# Substitutions in a minibinder for a Lactococcus helix-turn-helix transcriptional regulator

The target is a helix-turn-helix transcriptional regulator from Lactococcus.

Target sequence: MHKNRLKEIRLEKGLTQKQLAQSLEVSPQMVLSWEKGLRNPKESTLEKIANALDVPVDYLTGKIYQIDLTVYEPSEDDIRAVKELIDNYFKKRKK

Starting minibinder, 75 residues: SPKLSEEDLQELIDLLTKLRNIRRRTIRAALADDDDDDDEEAIDRLRFIRTAMRFIIHIIRRSGGEVPPELAAAQ

Every complex described here is a computed model, and every binding outcome is a prediction, not a measurement.

## R54L

R54L, in the binder's second helix, ranks better than the starting design. The start has no reliable binding pose, whereas this variant settles with L54 against the target's L69 and Y72. Replacing a long, charged side chain with a compact hydrocarbon plausibly suits these leucine and aromatic surfaces. The variant becomes the reference.

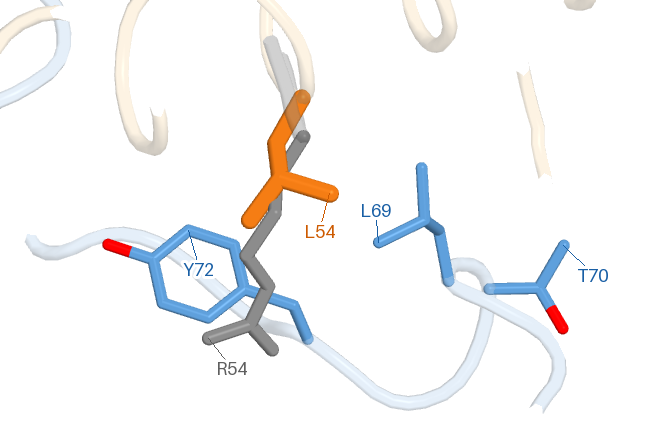
R54L beside target L69, T70 and Y72, with the old side chain in gray, the new one in orange and the target's residues in blue. The close-ups each come from a single predicted structure, whose polar contacts are dashed; the text counts only contacts that most of the models share.

## I43M

With I43M, also in helix 2, the design ranks far worse and its pose becomes uncertain. In the reference, I43 rests against the target's L11, G14, L15 and T16, where a helix turns into a loop. Methionine is hydrophobic too, so the loss suggests that isoleucine's shorter, branched shape matters here. I43 stays.

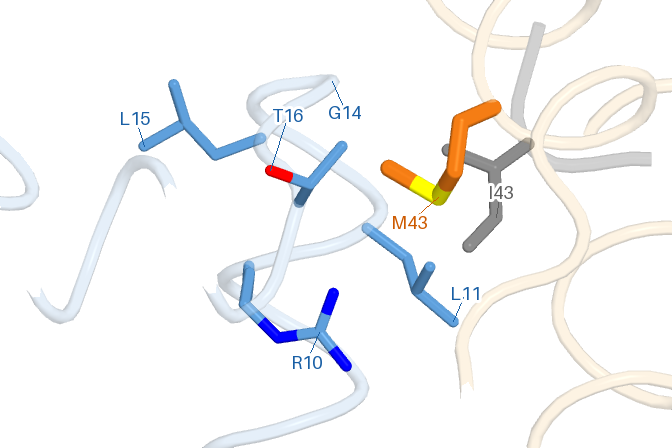
I43M with target R10, L11, G14, L15 and T16.

## D38N

D38N, in the loop between the binder's helices, is predicted to bind far worse. D38 forms a salt bridge with target R10, hydrogen-bonds to the backbone of Q17 and lies against T16 and Q17. The variant has no dependable pose. Asparagine is nearly the same size but neutral, which points to the negative charge as the important feature. D38 is kept.

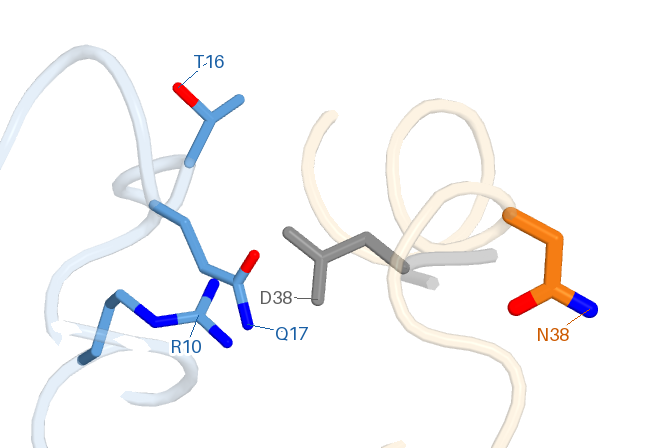
D38N with target R10, T16 and Q17.

## L54Q

The L54Q variant ranks far worse than the reference. The leucine's packing on target L69 and Y72 gives way to a complex that cannot be modeled with confidence. Neutral glutamine thus shares the problem of the original arginine, suggesting that the site needs a nonpolar side chain and that removing the charge is not enough. Leucine remains.

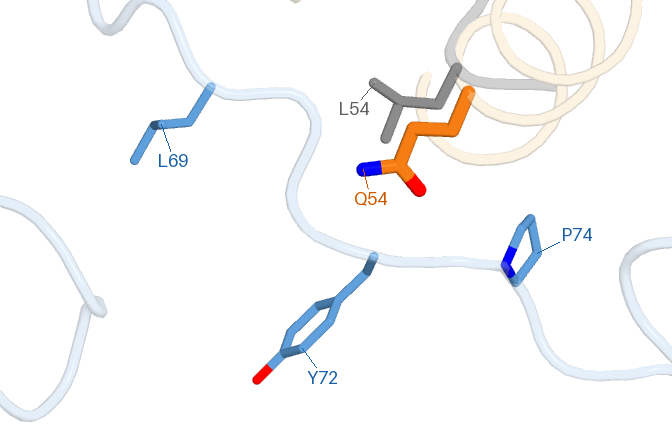
L54Q with target L69, Y72 and P74.

## E40D + R47K

Together, E40D + R47K in helix 2 are predicted to bind far worse. In the reference, E40 touches target T16, while R47 lies against G14 and hydrogen-bonds to its backbone and to Q19. The variant has no trustworthy pose. Both substitutions preserve charge but shorten the side chain, and lysine also lacks arginine's broad hydrogen-bonding head. Either could be responsible, and neither is carried forward.

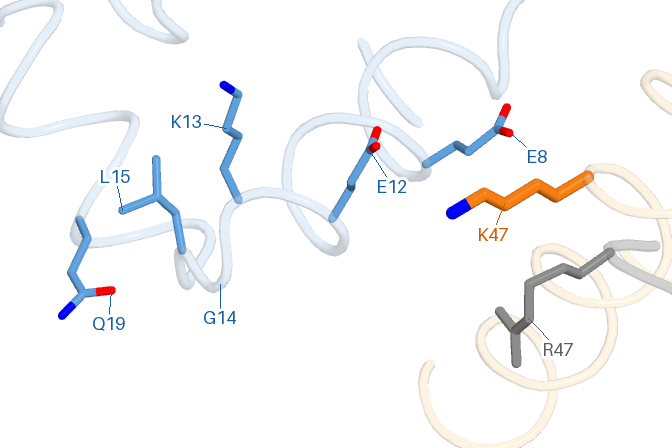
R47K, one substitution of the pair, with target E8, E12, K13, G14, L15 and Q19.

## A30L

A30L, in the binder's first helix, ranks better. A30 makes a backbone hydrogen bond to target K7; L30 keeps it and also packs against target L11. The larger side chain probably helps by covering hydrophobic surface that alanine cannot reach. This variant, carrying R54L + A30L, is the new reference.

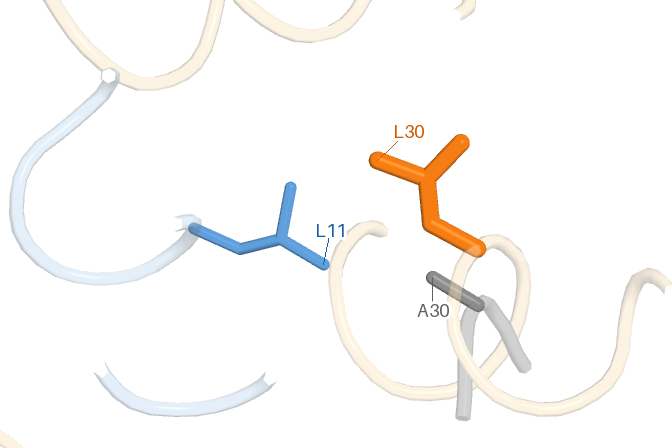
A30L next to target L11.

## F48I

Predicted binding is far worse with F48I in helix 2. F48 has no consistent contact with the target in the reference, yet the variant loses its defined pose, so the contacts do not explain the result. The ring may support the binder's own fold, or β-branched isoleucine may sit less well in the helix. F48 is retained.

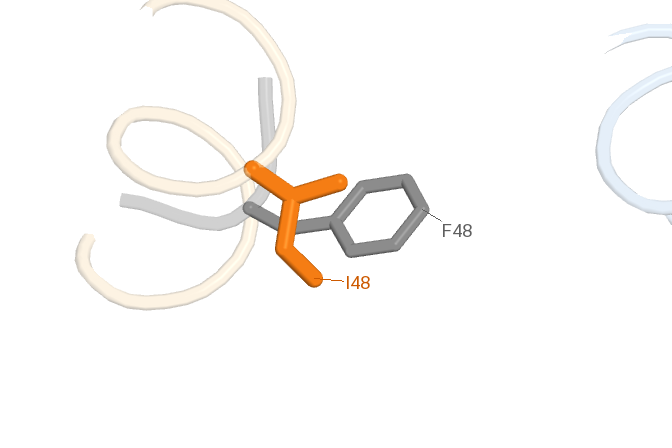
F48I, with no target residue near enough to be drawn.

## R23P

R23P ranks far worse. From helix 1, R23 lies against target E12 and hydrogen-bonds to its backbone, whereas P23 makes no lasting contact with the target. The lost interaction is a likely cause, and proline, which has no backbone NH to donate, may also distort the helix. The reference is unchanged.

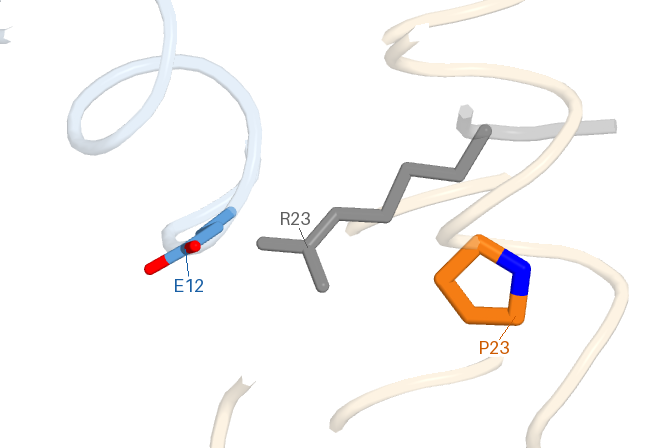
R23P next to target E12.

## R23S

The R23S variant is also predicted to bind far worse, and no convincing pose emerges. Serine keeps a normal backbone but is probably too short to reproduce arginine's packing and hydrogen bond at target E12. Helix disruption by proline therefore cannot account for both results; the common factor is the loss of arginine's reach and donor groups. R23 stays.

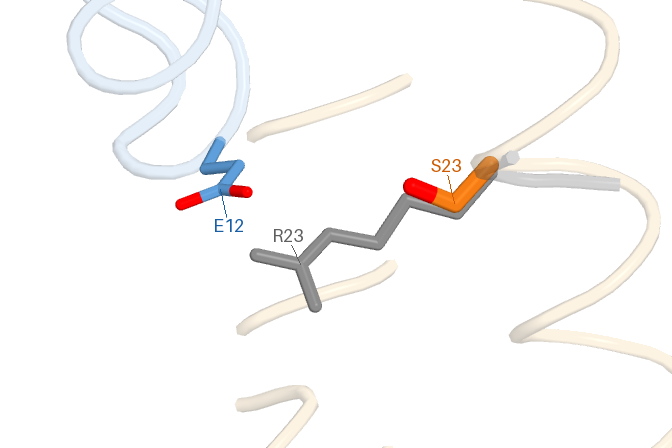
R23S near target E12, with the variant laid onto the reference pose.

## R47Q

R47Q in helix 2 ranks worse. R47 hydrogen-bonds to the backbone of target G14, while Q47 only rests against that residue. Elsewhere, binder D36 gains a backbone hydrogen bond with target Q17, and binder R61 a hydrogen bond with target T70, but these evidently do not compensate. Arginine's length and charged head seem better suited to the exposed backbone, and it is kept.

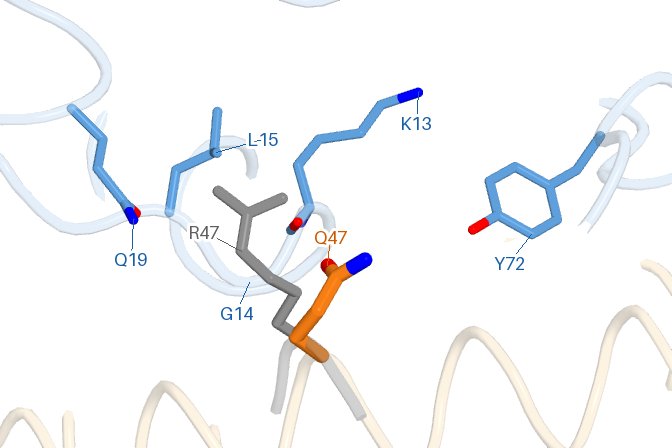
R47Q with target K13, G14, L15, Q19 and Y72.

## H58W

With H58W in helix 2, the design is predicted to bind far worse. H58 lies along the target loop at Y72, E73 and P74 and hydrogen-bonds to the backbone of Y72. The tryptophan variant cannot be placed reliably. Its larger ring may crowd the loop or put its NH out of position for that bond. H58 remains.

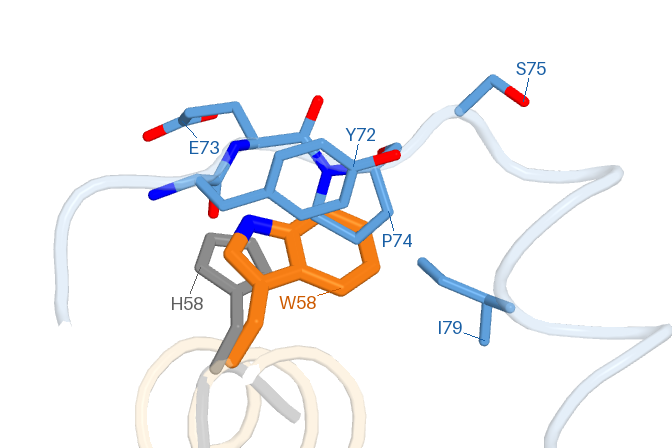
H58W near target Y72, E73, P74, S75 and I79, with the variant laid onto the reference pose.

## D36Q + R50Y

D36Q + R50Y ranks far better than the reference. In the binder's loop, D36 touches target L32 and forms a salt bridge with K36; Q36 keeps only the L32 contact. In helix 2, R50 presses against target K13, putting like charges close together, while Y50 keeps that packing and forms a hydrogen bond with the lysine.

Elsewhere, binder E11 gains packing and a salt bridge with target R93, binder L54 extends its contact to target P74, and binder R61 loses its salt bridge with target D68. Trading repulsion for a hydrogen bond at K13 is an attractive explanation, but neither substitution is tested alone, so the gain belongs to the pair. Both enter the new reference.

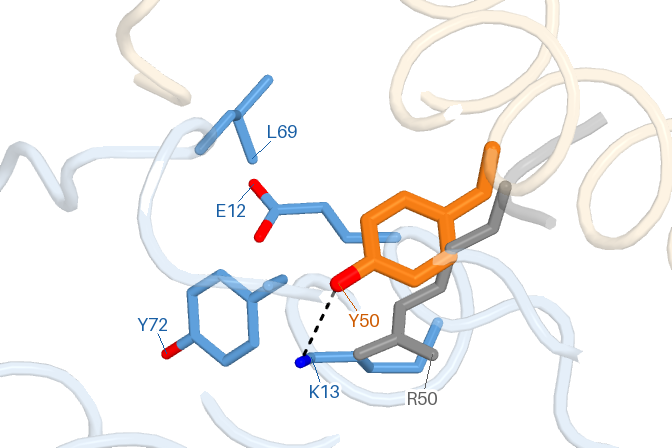
R50Y, one substitution of the pair, with target E12, K13, L69 and Y72.

## R47W

The R47W variant ranks far worse. In the current reference, R47 rests on target G14 and forms a salt bridge with D78. Tryptophan touches both but cannot pair with the acid's charge. Binder T51 also loses its packing on target P74 and V82, although binder R61 gains a hydrogen bond to the backbone of target T70. Bulk appears to be a poor replacement for arginine's polar interaction, and R47 stays.

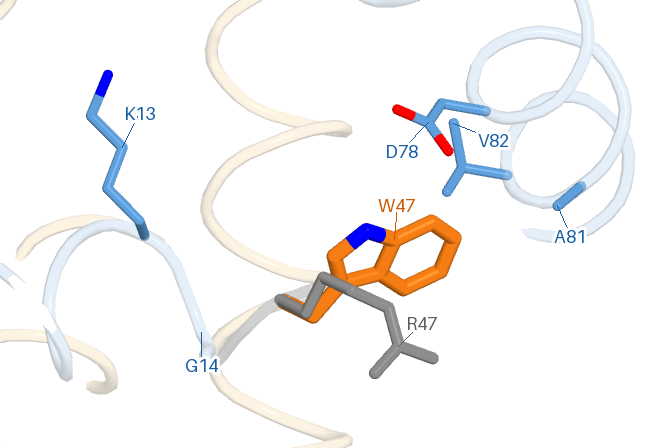
R47W with target K13, G14, D78, A81 and V82.

## R47E

R47E is likewise predicted to bind far worse. E47 still touches target G14, but the salt bridge with D78 is gone, and the two acids would be expected to repel. Binder E11 loses its salt bridge with target R93, and binder F48 and T51 lose contact with target A81 and P74, respectively. Binder L15 gains packing on target I86.

Every replacement tried at position 47 removes the guanidinium group, which can serve both a backbone carbonyl and a carboxylate. That may be what the site needs, and arginine is retained.

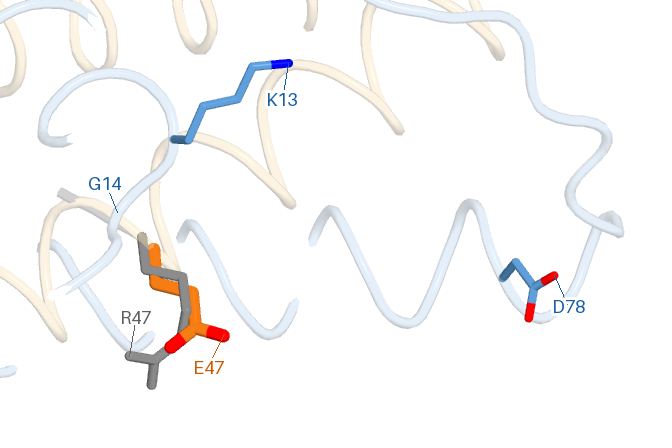
R47E with target K13, G14 and D78.

## I59E

I59E in helix 2 ranks about the same as the reference. I59 only grazes target I86, and E59 has no persistent contact, while binder H58 regains its hydrogen bond to the backbone of target Y72. The position probably lies far enough toward the rim to accept a charge. With no clear gain, I59 is kept.

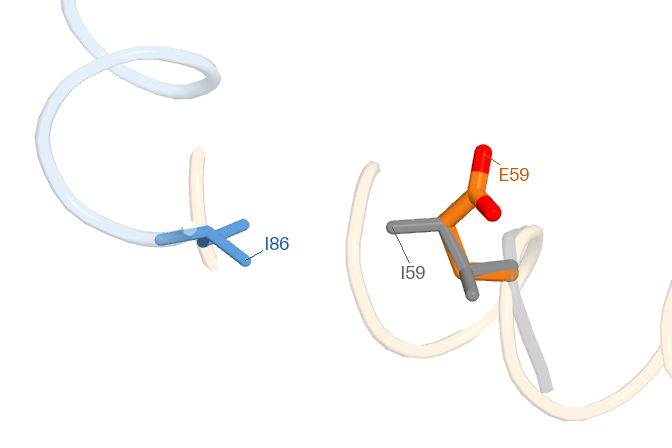
I59E near target I86.

## A52D

The design ranks far worse with A52D in helix 2. A52 packs against target V82, whereas D52 loses that contact and just brushes L85. Binder L30 loses its backbone hydrogen bond to target K7, binder Q36 its contact with target L32, and binder R47 its salt bridge with target D78. New contacts, from binder L12 to target I86 and binder R61 to target D68, do not offset this. A carboxylate facing a hydrophobic stretch of helix probably shifts the whole binder. A52 stays.

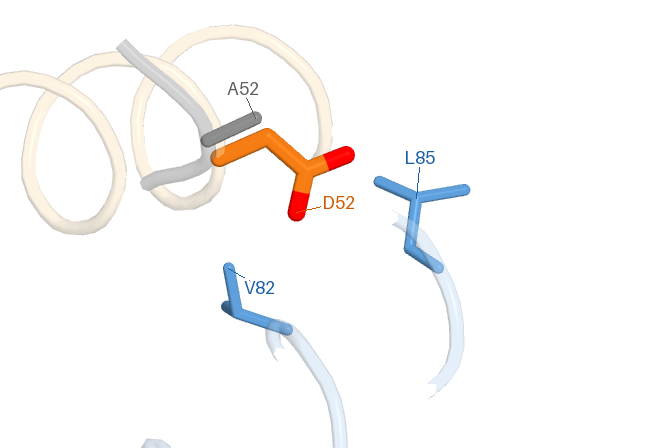
A52D with target V82 and L85.

## L31F

L31F in helix 1 is predicted to bind worse. Leucine and phenylalanine both pack against target N4, K7, E8 and L11, so the contacts alone do not account for the drop. The rigid, flat ring may fit this surface less closely than leucine does. L31 is retained.

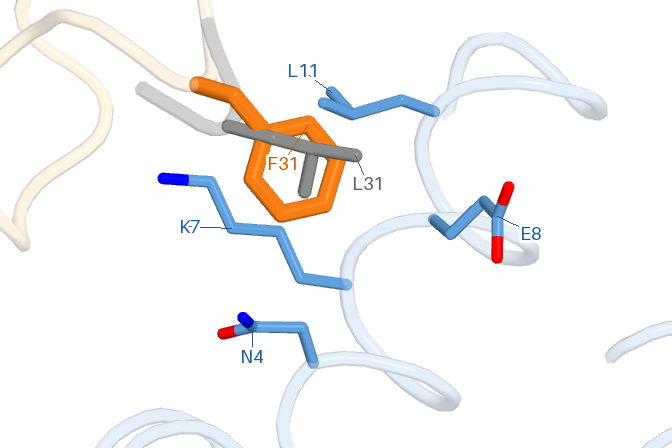
L31F with target N4, K7, E8 and L11.

## L31V + D35N

L31V + D35N ranks far worse. V31 keeps leucine's contacts with target N4 and E8 but no longer reaches K7 or L11. In the binder's loop, D35 and N35 both make only glancing contact with target K7, though the substitution removes a negative charge near that lysine. Lost packing at position 31 is a plausible cause, but the two effects cannot be separated. Neither substitution is adopted.

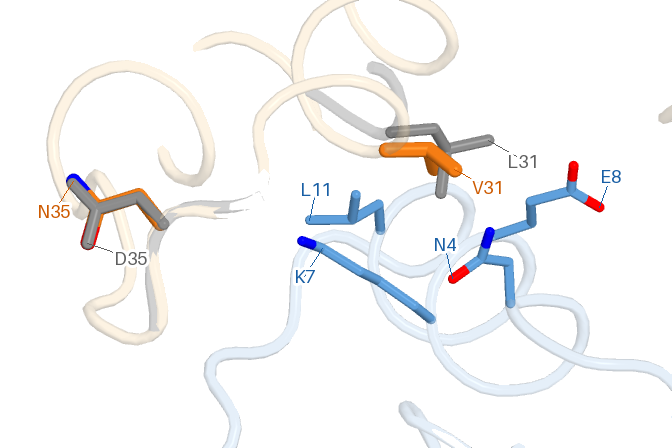
L31V, one substitution of the pair, with target N4, K7, E8 and L11.

## The final design

The best design carries A30L + D36Q + R50Y + R54L. It ranks far better than the start and has a confidently modeled interface.

Final sequence: SPKLSEEDLQELIDLLTKLRNIRRRTIRALLADDDQDDDEEAIDRLRFIYTAMLFIIHIIRRSGGEVPPELAAAQ

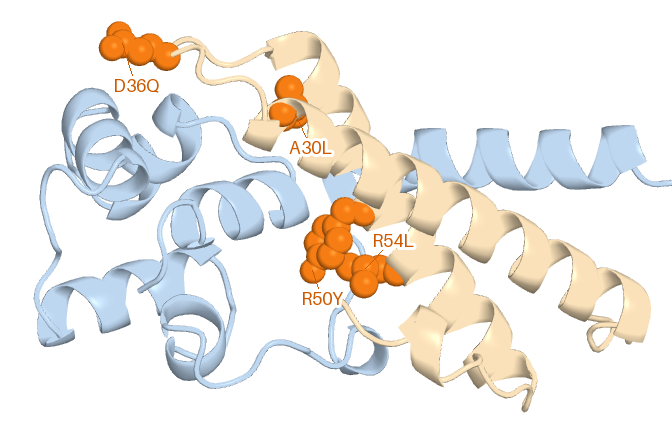
The whole final complex, with the target in pale blue, the binder in pale orange and the side chains that differ from the start as orange spheres.

## What this target wants from a binder

The predictions favor nonpolar side chains of the right shape on two target surfaces. Around target L11 and the neighboring turn, binder I27, L30, L31, I43 and L46 supply the packing. Leucine is preferred to alanine at 30 and to phenylalanine at 31, and isoleucine to methionine at 43.

The other surface runs from target L69, Y72 and P74 onto the helix bearing V82, L85 and I86. Binder helix 2 covers it with F48, T51, A52, L54, F55, I56 and I57. The models favor leucine at 54, alanine at 52 and phenylalanine at 48, which in the final complex packs on target A81, V82 and L85. Binder E11, L12 and L15 extend the interface to target Y89, F90 and R93, though these positions are untested.

Among polar residues, the predictions favor binder D38 against target R10 and Q17, binder R23 at the backbone of target E12, and binder R47 between target G14 and D78. Histidine is preferred to tryptophan at binder position 58, although its hydrogen bond to target Y72 comes and goes. Binder Y50, facing target K13, is favored together with Q36 in the binder's loop.

The predictions argue against arginine or glutamine at binder position 54, an acid at 52, neutralizing D38 and replacing R23 or R47. Even conservative substitutions can be costly at this interface, and of the positions tested, only peripheral 59 takes a change with little predicted effect.